# Aromatic and Polar Contacts of a Nanobody on a UL30 Family Ribosomal Protein

## The surface and the starting complex

The surface covered by the binder mixes greasy and polar ground. Its centre is a stretch of strand rich in aliphatic side chains and ending in an acidic residue. Around it lie helix residues, both nonpolar and polar, and a loop that offers a lysine, a glutamine, a proline and a tyrosine. The target is a UL30 family ribosomal protein from the archaeon *Micrarchaeota*, possibly a single domain of it, and the binder is a nanobody of 112 residues. All the structures and outcomes described here are computed; none has been tested at the bench.

Target sequence: MLIAIIRVRGSIGVTHKVAETMKQLHLTRKNHCVVIEETETLKGMLQKVKDYVTWGELTEETNKKISAKGKQPYRLNPPKGGFKGSIKQPYPKGALGNRKEKINDLVNRML

Starting nanobody sequence: EVQLVESGGGLVQAGGSLRLSCVASGISELSPYMAWYRQPPGNERDWVATIFFELRFYADSVKGRFTVSRDNAKNTLYLQMNSLEPEDTATYYCWDNDNLIWGQGTLVTVSS

The predicted pose of the binder on its target:
Amino acid sequence: MLIAIIRVRGSIGVTHKVAETMKQLHLTRKNHCVVIEETETLKGMLQKVKDYVTWGELTEETNKKISAKGKQPYRLNPPKGGFKGSIKQPYPKGALGNRKEKINDLVNRML
Amino acid sequence: EVQLVESGGGLVQAGGSLRLSCVASGISELSPYMAWYRQPPGNERDWVATIFFELRFYADSVKGRFTVSRDNAKNTLYLQMNSLEPEDTATYYCWDNDNLIWGQGTLVTVSS
Repeated sequence: MLIAIIRVRGSIGVTHKVAETMKQLHLTRKNHCVVIEETETLKGMLQKVKDYVTWGELTEETNKKISAKGKQPYRLNPPKGGFKGSIKQPYPKGALGNRKEKINDLVNRML
Repeated sequence: EVQLVESGGGLVQAGGSLRLSCVASGISELSPYMAWYRQPPGNERDWVATIFFELRFYADSVKGRFTVSRDNAKNTLYLQMNSLEPEDTATYYCWDNDNLIWGQGTLVTVSS
């Protein structure tokens, strides 16, 4: 299952462990996005960085659109209409964490 | 035009090893996200391994036996397959996520 991972929060106050995991994912700046196949190992990495990113299952249609931006990591625009919630709380009350298929709406607002 | 060509498949006995190659042309460097998939006879295409920048991920069925790697100087992605089992019999495909292309595939047959 293909997922998109978007960095929602910047680097202020980030622990060494979070920063290292973000570097491995190439999510080093706010609004950067990567697309990758979900694995058990990746789920573990996401738990380490869950307070800084949002992710979800990417459709083939959305993958086609974001891939047109070139090579990963994708440098997306700030989302039209914002993240629609606190960047310090998990979805749906906030912007962070697993938003399942709703990640496609967010990606499209950031293209 | 970006093209992927797999090679290195063939007939091998159980317990044996093969190294598959995927040569990319039409680009100056390999994409950061590339993968190997396989399609067993009469079945759907299954994920095998991913290379994502410096990260490498494996399906549980191949973990510890298969290794994905790349040689950027040769624009080539590799899949080293050790301790092969009959269940590994499939056509193996190279996938480039950034260019959204598949290779033509290379057949691996593992006999008992």

Both chains are numbered sequentially from their first residue, so the nanobody positions do not follow an antibody numbering scheme.

On the target, the strand residues V34, V35, I36 and E37 form the middle of the site, with L2 nearby. Helix residues Q24, L25 and M45 contribute on one part of the surface, N63, K64 and S67 on another, and the loop from G70 to Y74 completes it. In the starting model, three phenylalanines of the binder's CDR2 do much of the nonpolar work: F52 on L25, V34 and I36; F53 on H26, Q72 and P73; and F57 on I36, T39 and T41. In CDR1, E29 forms a salt bridge with the target's K71, and in CDR3, N97 hydrogen-bonds to N63 while L100 lies against K64 and S67.

Each variant below is compared with the parent sequence, meaning the best design up to that point. A mutation enters the parent only where the text says so.

## F52E

The first variant changes F to E at position 52, in CDR2. In the parent sequence, F52 sits against the target's L25, V34 and I36, a wholly nonpolar patch.

Basically, F to E at position 52 is predicted to push binding sharply downward. The parent is unchanged. The model no longer settles on a reliable placement of the binder, so no new contacts can be read from it. A likely reason is that a negatively charged side chain is a poor substitute for an aromatic ring on an aliphatic surface.

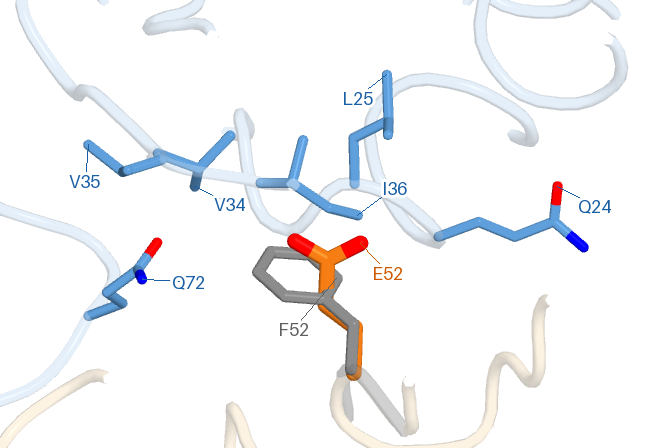
Close-up of F52E laid onto the earlier design's pose, with the old side chain in gray, the new one in orange and target residues Q24, L25, V34, V35, I36 and Q72 in blue. Throughout, dashed lines are the polar contacts of just the one model drawn; the description keeps to bonds found in a majority of the models.

## F52H

The same position is now changed from F to H. The residue replaced is again the phenylalanine that covers L25, V34 and I36.

I'd call F to H at position 52 a loser for binding the target, as far as the prediction goes, though the drop is smaller than with glutamate. The parent stays as it was. H52 still lies against V34 and I36 but loses L25, while its side chain gains hydrogen bonds to the backbone of V35 and to Q72. The new polar contacts apparently do not repay the loss of a larger, fully nonpolar ring.

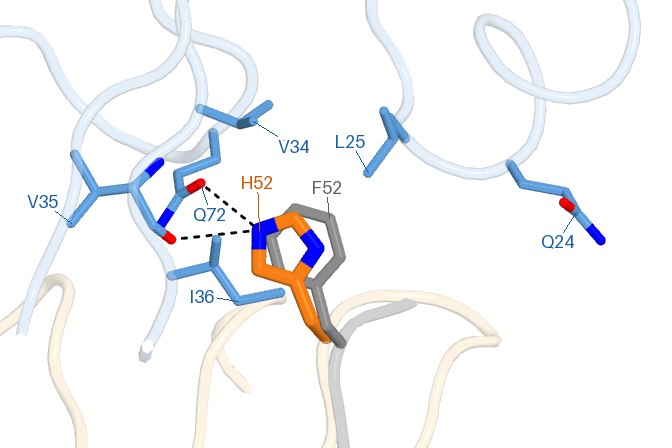
Close-up of F52H with target residues Q24, L25, V34, V35, I36 and Q72.

## N97Q

This variant moves to CDR3 and changes N to Q at position 97. In the parent sequence, N97 hydrogen-bonds to the target's N63.

Following N to Q at position 97, the modelled binder–target complex shows improved binding, and the mutation is carried into the parent. Q97 keeps the hydrogen bond to N63. Elsewhere, the binder's D98 now rests against K71, while Y33 loses its hydrogen bond to the backbone of E37. Glutamine has the same amide group on a longer side chain, and that extra reach may suit this polar part of the site better.

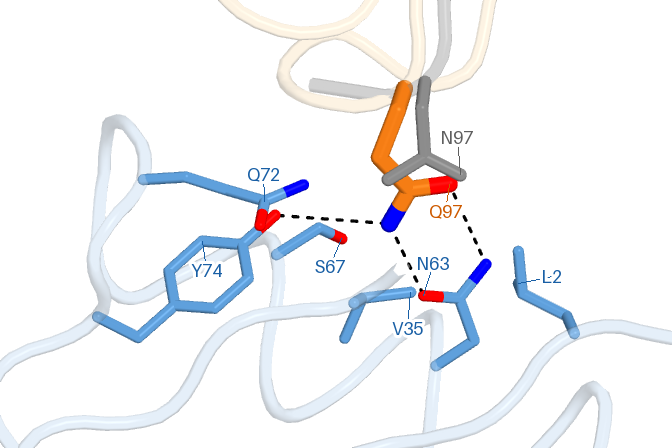
Close-up of N97Q with target residues L2, V35, N63, S67, Q72 and Y74.

## L55Y

With Q97 in the parent sequence, the next mutation is L to Y at position 55, in CDR2. L55 touches the target's Q24 and M45.

Basically, L to Y at position 55 is predicted to push binding downward, and the parent keeps its leucine. Y55 stays against Q24 and adds a hydrogen bond to it, but the contact with M45 disappears. The likely cost is the loss of a nonpolar pairing, which one more polar contact does not make good.

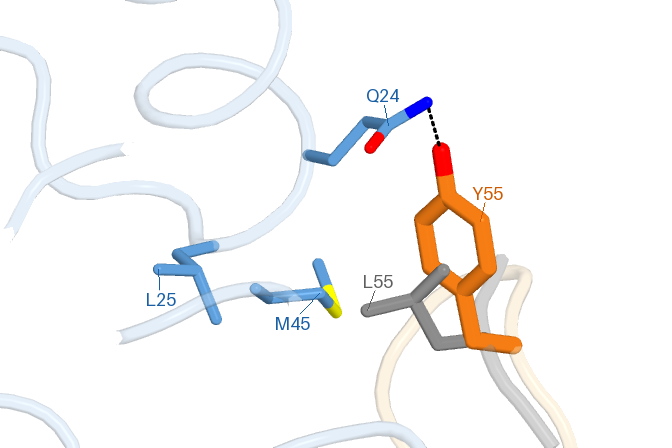
Close-up of L55Y with target residues Q24, L25 and M45.

## F53N

Position 53, also in CDR2, changes from F to N. In this parent, F53 covers the target's H26 and Q72.

I'd call F to N at position 53 a clear loser for binding the target, with a large predicted drop, and it is not kept. N53 contacts only H26, now with a hydrogen bond as well. Around it, F52 reaches Q72, and Y33 regains its hydrogen bond to the backbone of E37 but gives up L2. Asparagine is smaller and more polar than phenylalanine, and the lost aromatic surface probably outweighs the hydrogen bonds.

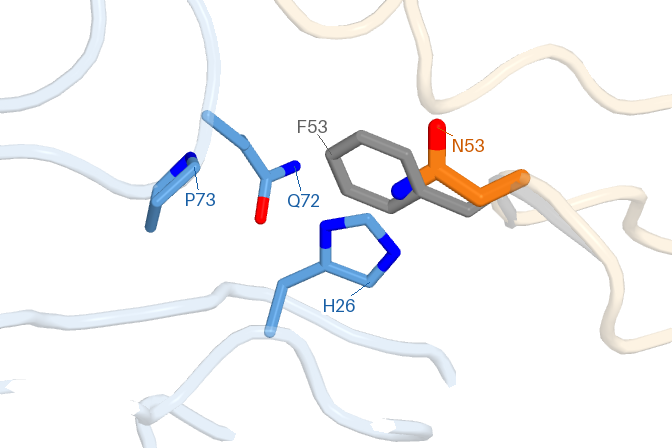
Close-up of F53N with target residues H26, Q72 and P73.

## E54Q

The neighbouring residue is changed next, from E to Q at position 54. E54 hydrogen-bonds to the target's H26.

Following E to Q at position 54, the modelled complex shows essentially unchanged binding, and the parent retains glutamate. Q54 keeps the hydrogen bond to H26 and adds one to the backbone of Q24. The two side chains are close in size, and the negative charge seems to matter little here.

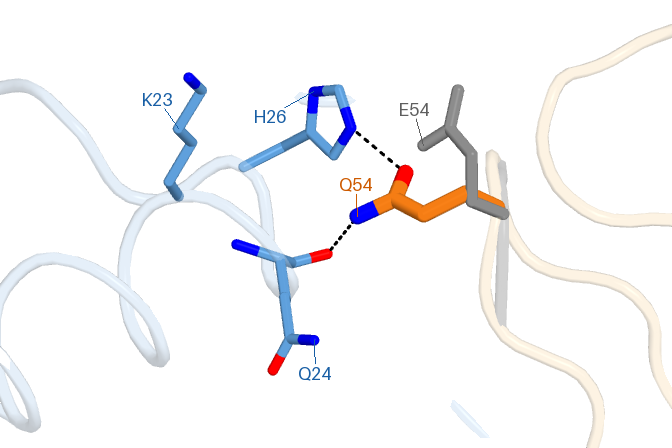
Close-up of E54Q with target residues K23, Q24 and H26.

## F53T

Position 53 returns, this time with F to T. The parent residue is still the phenylalanine lying over H26 and Q72.

Basically, F to T at position 53 is predicted to push binding steeply downward, and the parent does not change. T53 touches H26 and hydrogen-bonds to it but no longer reaches Q72, which F52 contacts instead. As with asparagine, a small side chain with a polar group appears unable to stand in for the ring.

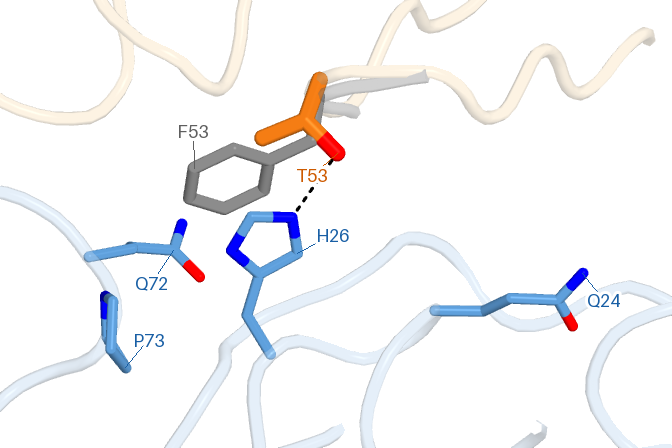
Close-up of F53T with target residues Q24, H26, Q72 and P73.

## P32N

The next mutation is P to N at position 32, in CDR1. P32 lies against the target's K71.

I'd call P to N at position 32 a winner for binding the target, by prediction, and it joins N97Q in the parent sequence. The contact with K71 gives way to a hydrogen bond from the N32 side chain to the backbone of Q72. Proline's side chain cannot form such a bond, which offers a plausible reason for the gain on this polar loop.

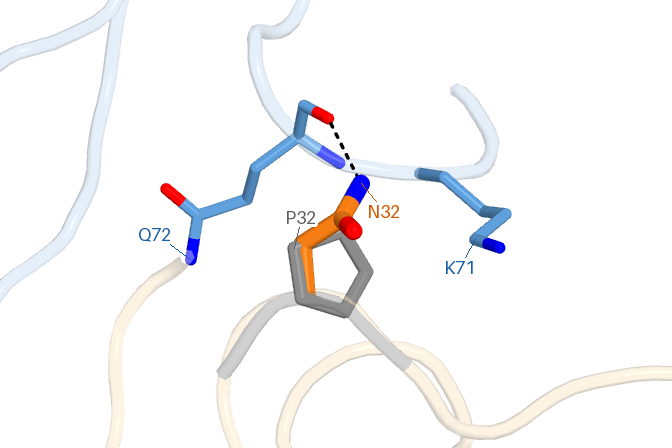
Close-up of P32N with target residues K71 and Q72.

## R56I

Position 56, in CDR2, changes from R to I. In the parent, R56 makes no lasting contact with the target.

Following R to I at position 56, the modelled complex shows impaired binding, and arginine stays in the parent. I56 makes no lasting contact either, and no other contact is seen to change. The contacts therefore do not explain this result.

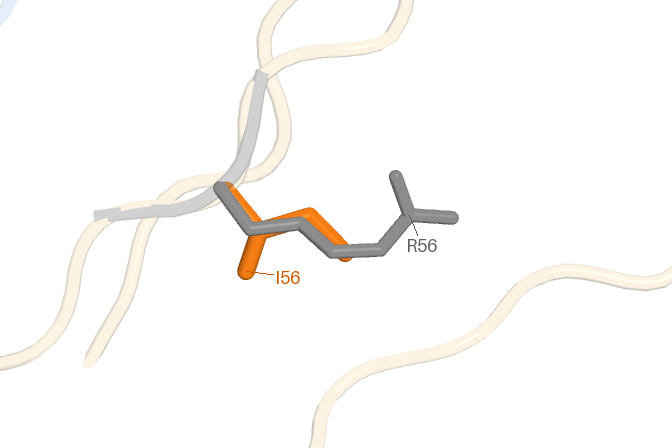
Close-up of R56I, where no target residue is close enough to be drawn.

## F57S

The third CDR2 phenylalanine is now altered, with F to S at position 57. F57 covers the target's I36, T39 and T41.

Basically, F to S at position 57 is predicted to push binding downward, so the parent keeps F57. S57 makes only marginal contact with T39, and nearby L55 loses its hold on Q24. A small polar side chain probably leaves much of the surface once covered by the ring without a partner.

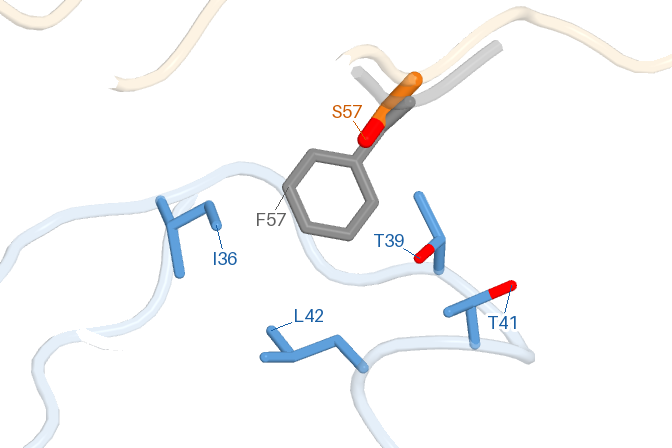
Close-up of F57S with target residues I36, T39, T41 and L42.

## F53L

At position 53, F now becomes L, a change that keeps the side chain nonpolar but removes the ring. In the current parent, F53 reaches H26, Q72 and P73.

I'd call F to L at position 53 a loser for binding the target, and the predicted loss is again large. The parent is untouched. L53 contacts H26 alone, while F52 picks up Q72. Nonpolar character by itself seems insufficient here; the breadth of an aromatic ring appears to matter too.

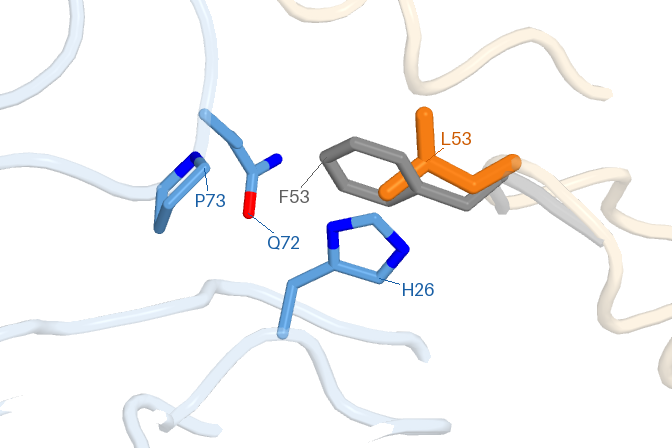
Close-up of F53L with target residues H26, Q72 and P73.

## F53G

The same phenylalanine, with its contacts to H26, Q72 and P73, is next replaced by G, which has no side chain beyond a hydrogen.

Following F to G at position 53, the modelled complex shows severely impaired binding, and the parent stands. G53 only grazes H26. F52 now touches H26 and Q72, and N32 hydrogen-bonds to H26 instead of the backbone of Q72, while E54 loses its own hydrogen bond to H26. These rearrangements apparently cannot replace the missing ring.

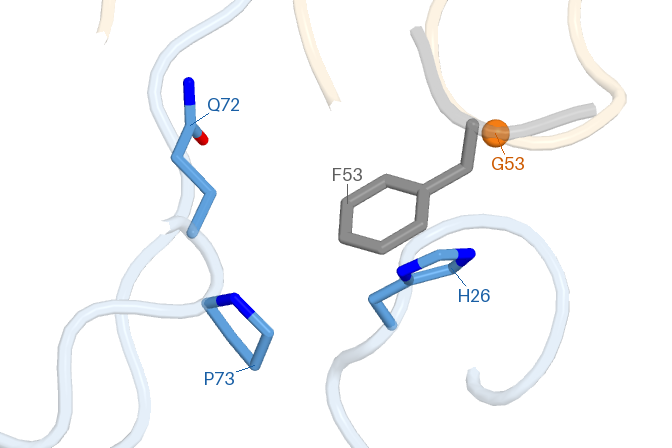
Close-up of F53G with target residues H26, Q72 and P73.

## Q97N

This variant changes Q to N at position 97, restoring the starting residue in a parent that now also carries N32. Q97 hydrogen-bonds to the target's N63.

Basically, Q to N at position 97 is predicted to push binding downward, and glutamine remains in the parent. N97 makes only slight contact with V35, N63, S67 and Q72, and its hydrogen bond is gone. Further away, W47 loses E37, and D98 loses both its packing against K71 and a hydrogen bond to Y74. The shorter side chain probably reaches its polar partner less well, in keeping with the earlier exchange in the opposite direction.

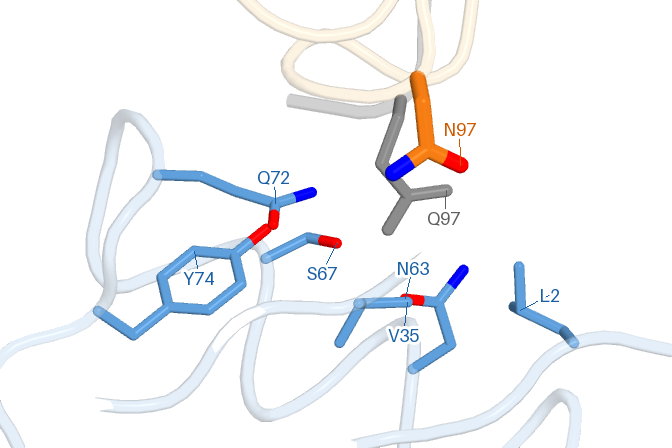
Close-up of Q97N with target residues L2, V35, N63, S67, Q72 and Y74.

## E54D

Position 54 is revisited with E to D, which keeps the charge but shortens the side chain. E54 still hydrogen-bonds to the target's H26.

I'd call E to D at position 54 neutral for binding the target, on the model's evidence, and the parent is left alone. D54 makes no lasting contact, presumably because it is shorter. Since the predicted binding hardly moves, the hydrogen bond to H26 seems to contribute little.

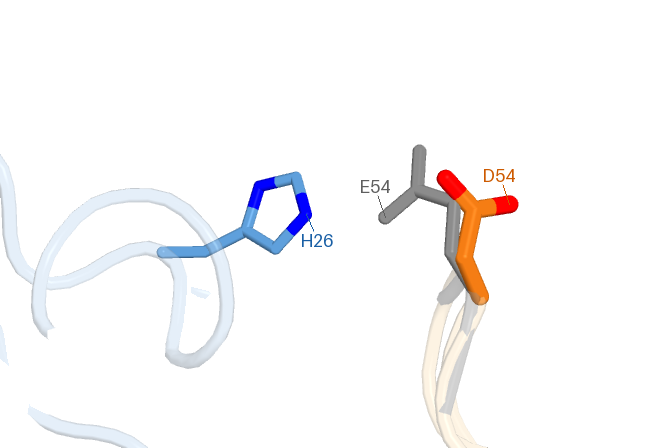
Close-up of E54D with target residue H26.

## L30Y

In CDR1, L changes to Y at position 30. The contact made by L30 is a hydrogen bond from its backbone to the target's K71.

Following L to Y at position 30, the modelled complex shows much the same binding, and the parent keeps leucine. Y30 makes the same backbone hydrogen bond, and Q97 gains one to S67. The side chain was not the part in contact, which probably explains why exchanging it matters so little.

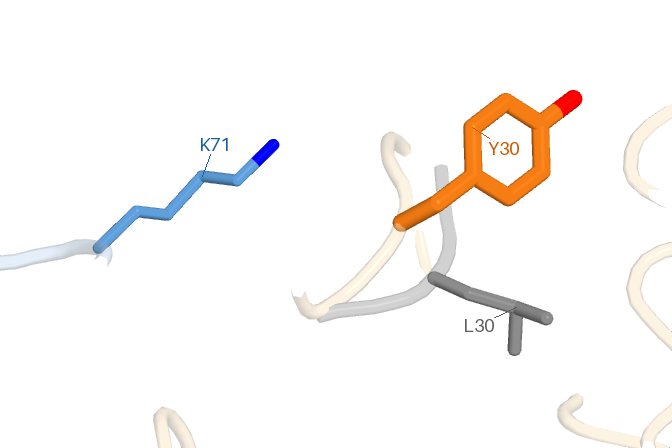
Close-up of L30Y with target residue K71.

## F53N in the updated parent

F to N at position 53 is now repeated in a parent that has gained N32 since the first attempt. F53 here covers H26, Q72 and P73.

Basically, F to N at position 53 is once more predicted to push binding far downward, and it is not adopted. N53 again touches and hydrogen-bonds to H26 only. F52 gains Q72 and Q97 gains a hydrogen bond to S67, but Y33 loses L2 and E54 loses H26. The inference is the same as before: a small polar side chain does not replace the ring, with or without N32.

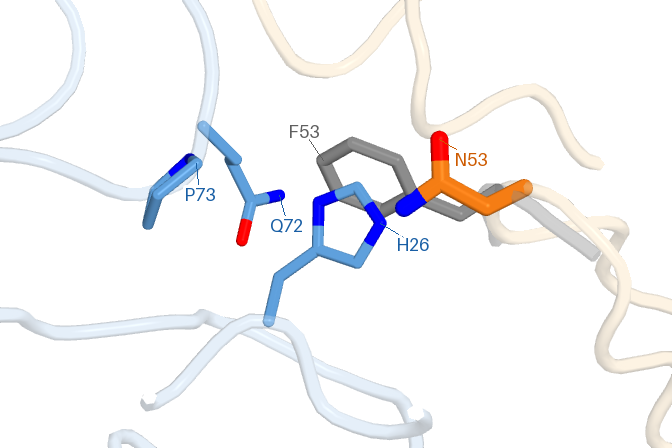
Close-up of F53N in the updated parent with target residues H26, Q72 and P73.

## Y33F

The next variant changes Y to F at position 33, in CDR1, and so removes a single hydroxyl group. In the present parent, Y33 lies against the target's L2.

I'd call Y to F at position 33 a winner for binding the target, again by prediction, and it enters the parent sequence. F33 spreads over L2, V35, I36 and E37. Framework residue Y37 gains a hydrogen bond to the target's E37, F57 reaches M45, and Q97 touches V35. A fully nonpolar ring is likely a better match for this largely aliphatic patch.

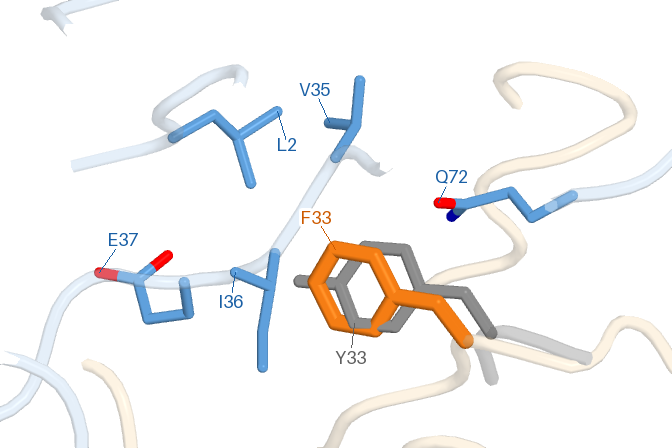
Close-up of Y33F with target residues L2, V35, I36, E37 and Q72.

## F52V

Position 52 is tested again, now with F to V. F52 still covers L25, V34 and I36.

Following F to V at position 52, the modelled complex shows strongly impaired binding, and the parent keeps phenylalanine. V52 holds on to I36 alone. F33 loses E37, and Q97 loses V35 and a hydrogen bond to Y74. Valine is nonpolar but much smaller, so the probable fault is lost coverage.

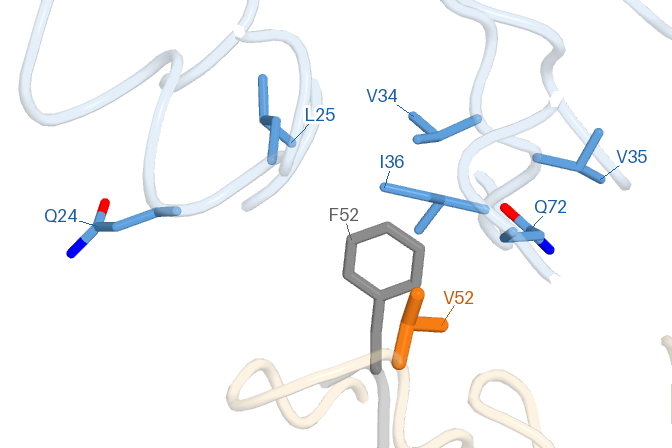
Close-up of F52V with target residues Q24, L25, V34, V35, I36 and Q72.

## F57I

The last variant changes F to I at position 57. In the current parent, F57 covers the target's I36, T41 and M45.

Basically, F to I at position 57 is predicted to push binding downward, and the parent remains as it was. I57 contacts I36, E37 and T39 but gives up T41 and M45. W47 and T50 gain hydrogen bonds to E37, whereas Y37 loses its own, F53 loses P73 and L55 loses Q24. The smaller, non-aromatic side chain probably covers this patch less completely.

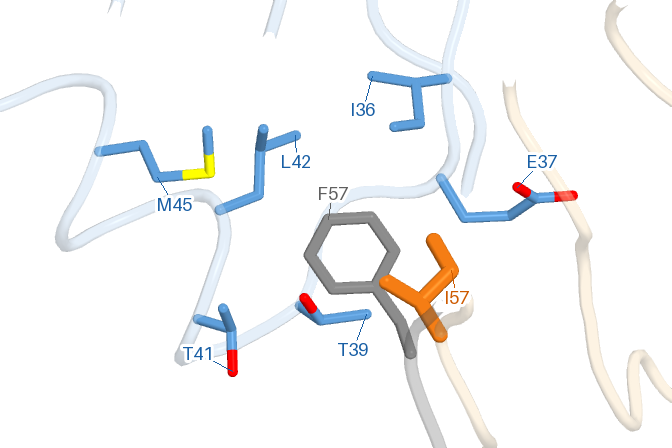
Close-up of F57I with target residues I36, E37, T39, T41, L42 and M45.

## The final sequence

The best design overall is the parent sequence after Y33F. It differs from the start by three mutations, N97Q, P32N and Y33F, and its predicted binding is far better than that of the starting nanobody.

Final nanobody sequence: EVQLVESGGGLVQAGGSLRLSCVASGISELSNFMAWYRQPPGNERDWVATIFFELRFYADSVKGRFTVSRDNAKNTLYLQMNSLEPEDTATYYCWDQDNLIWGQGTLVTVSS

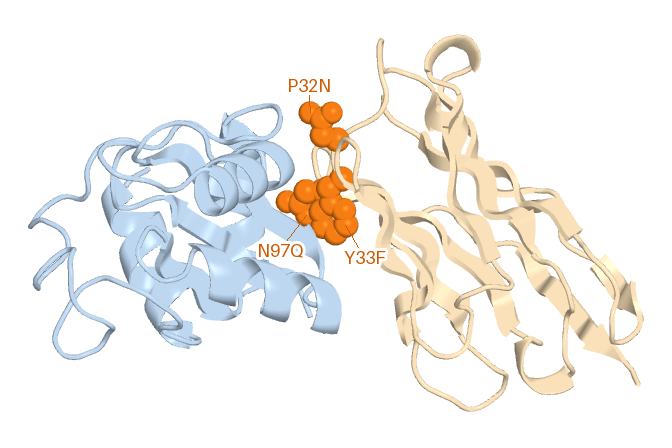
The whole final complex, with the target in pale blue, the binder in pale orange and the side chains that differ from the start as orange spheres.

## What this target wants from a binder

The predictions favor a binder that meets the target's nonpolar centre with aromatic rings. Position 52 calls for phenylalanine against L25, V34 and I36: glutamate, histidine and valine all lower the predicted binding. Position 53 is equally demanding. Asparagine, threonine, leucine and glycine each cause a large predicted loss, even though F52 moves onto Q72 every time. Position 57 also favors phenylalanine over serine or isoleucine, and position 33 favors it over tyrosine, where the surface is mostly aliphatic. At position 55, leucine, which meets both Q24 and M45, is preferred to tyrosine.

The polar rim asks for side chains of the right length and type. Glutamine at position 97 is favored over asparagine in both directions of the exchange, and asparagine at position 32 is favored over proline, probably through its bond to the backbone of Q72. In the final model, E29 and D98 both form salt bridges with K71, which makes acidic residues a sensible match for that lysine, although neither position was varied.

Other positions are more forgiving. Position 54 accepts glutamate, glutamine or aspartate with little predicted change, and position 30 accepts leucine or tyrosine. Arginine at position 56 is best kept, although its contacts do not show why.

What the predictions advise against is placing charge at position 52, shrinking the rings at 52, 53 or 57, and expecting a new hydrogen bond to pay for lost nonpolar coverage.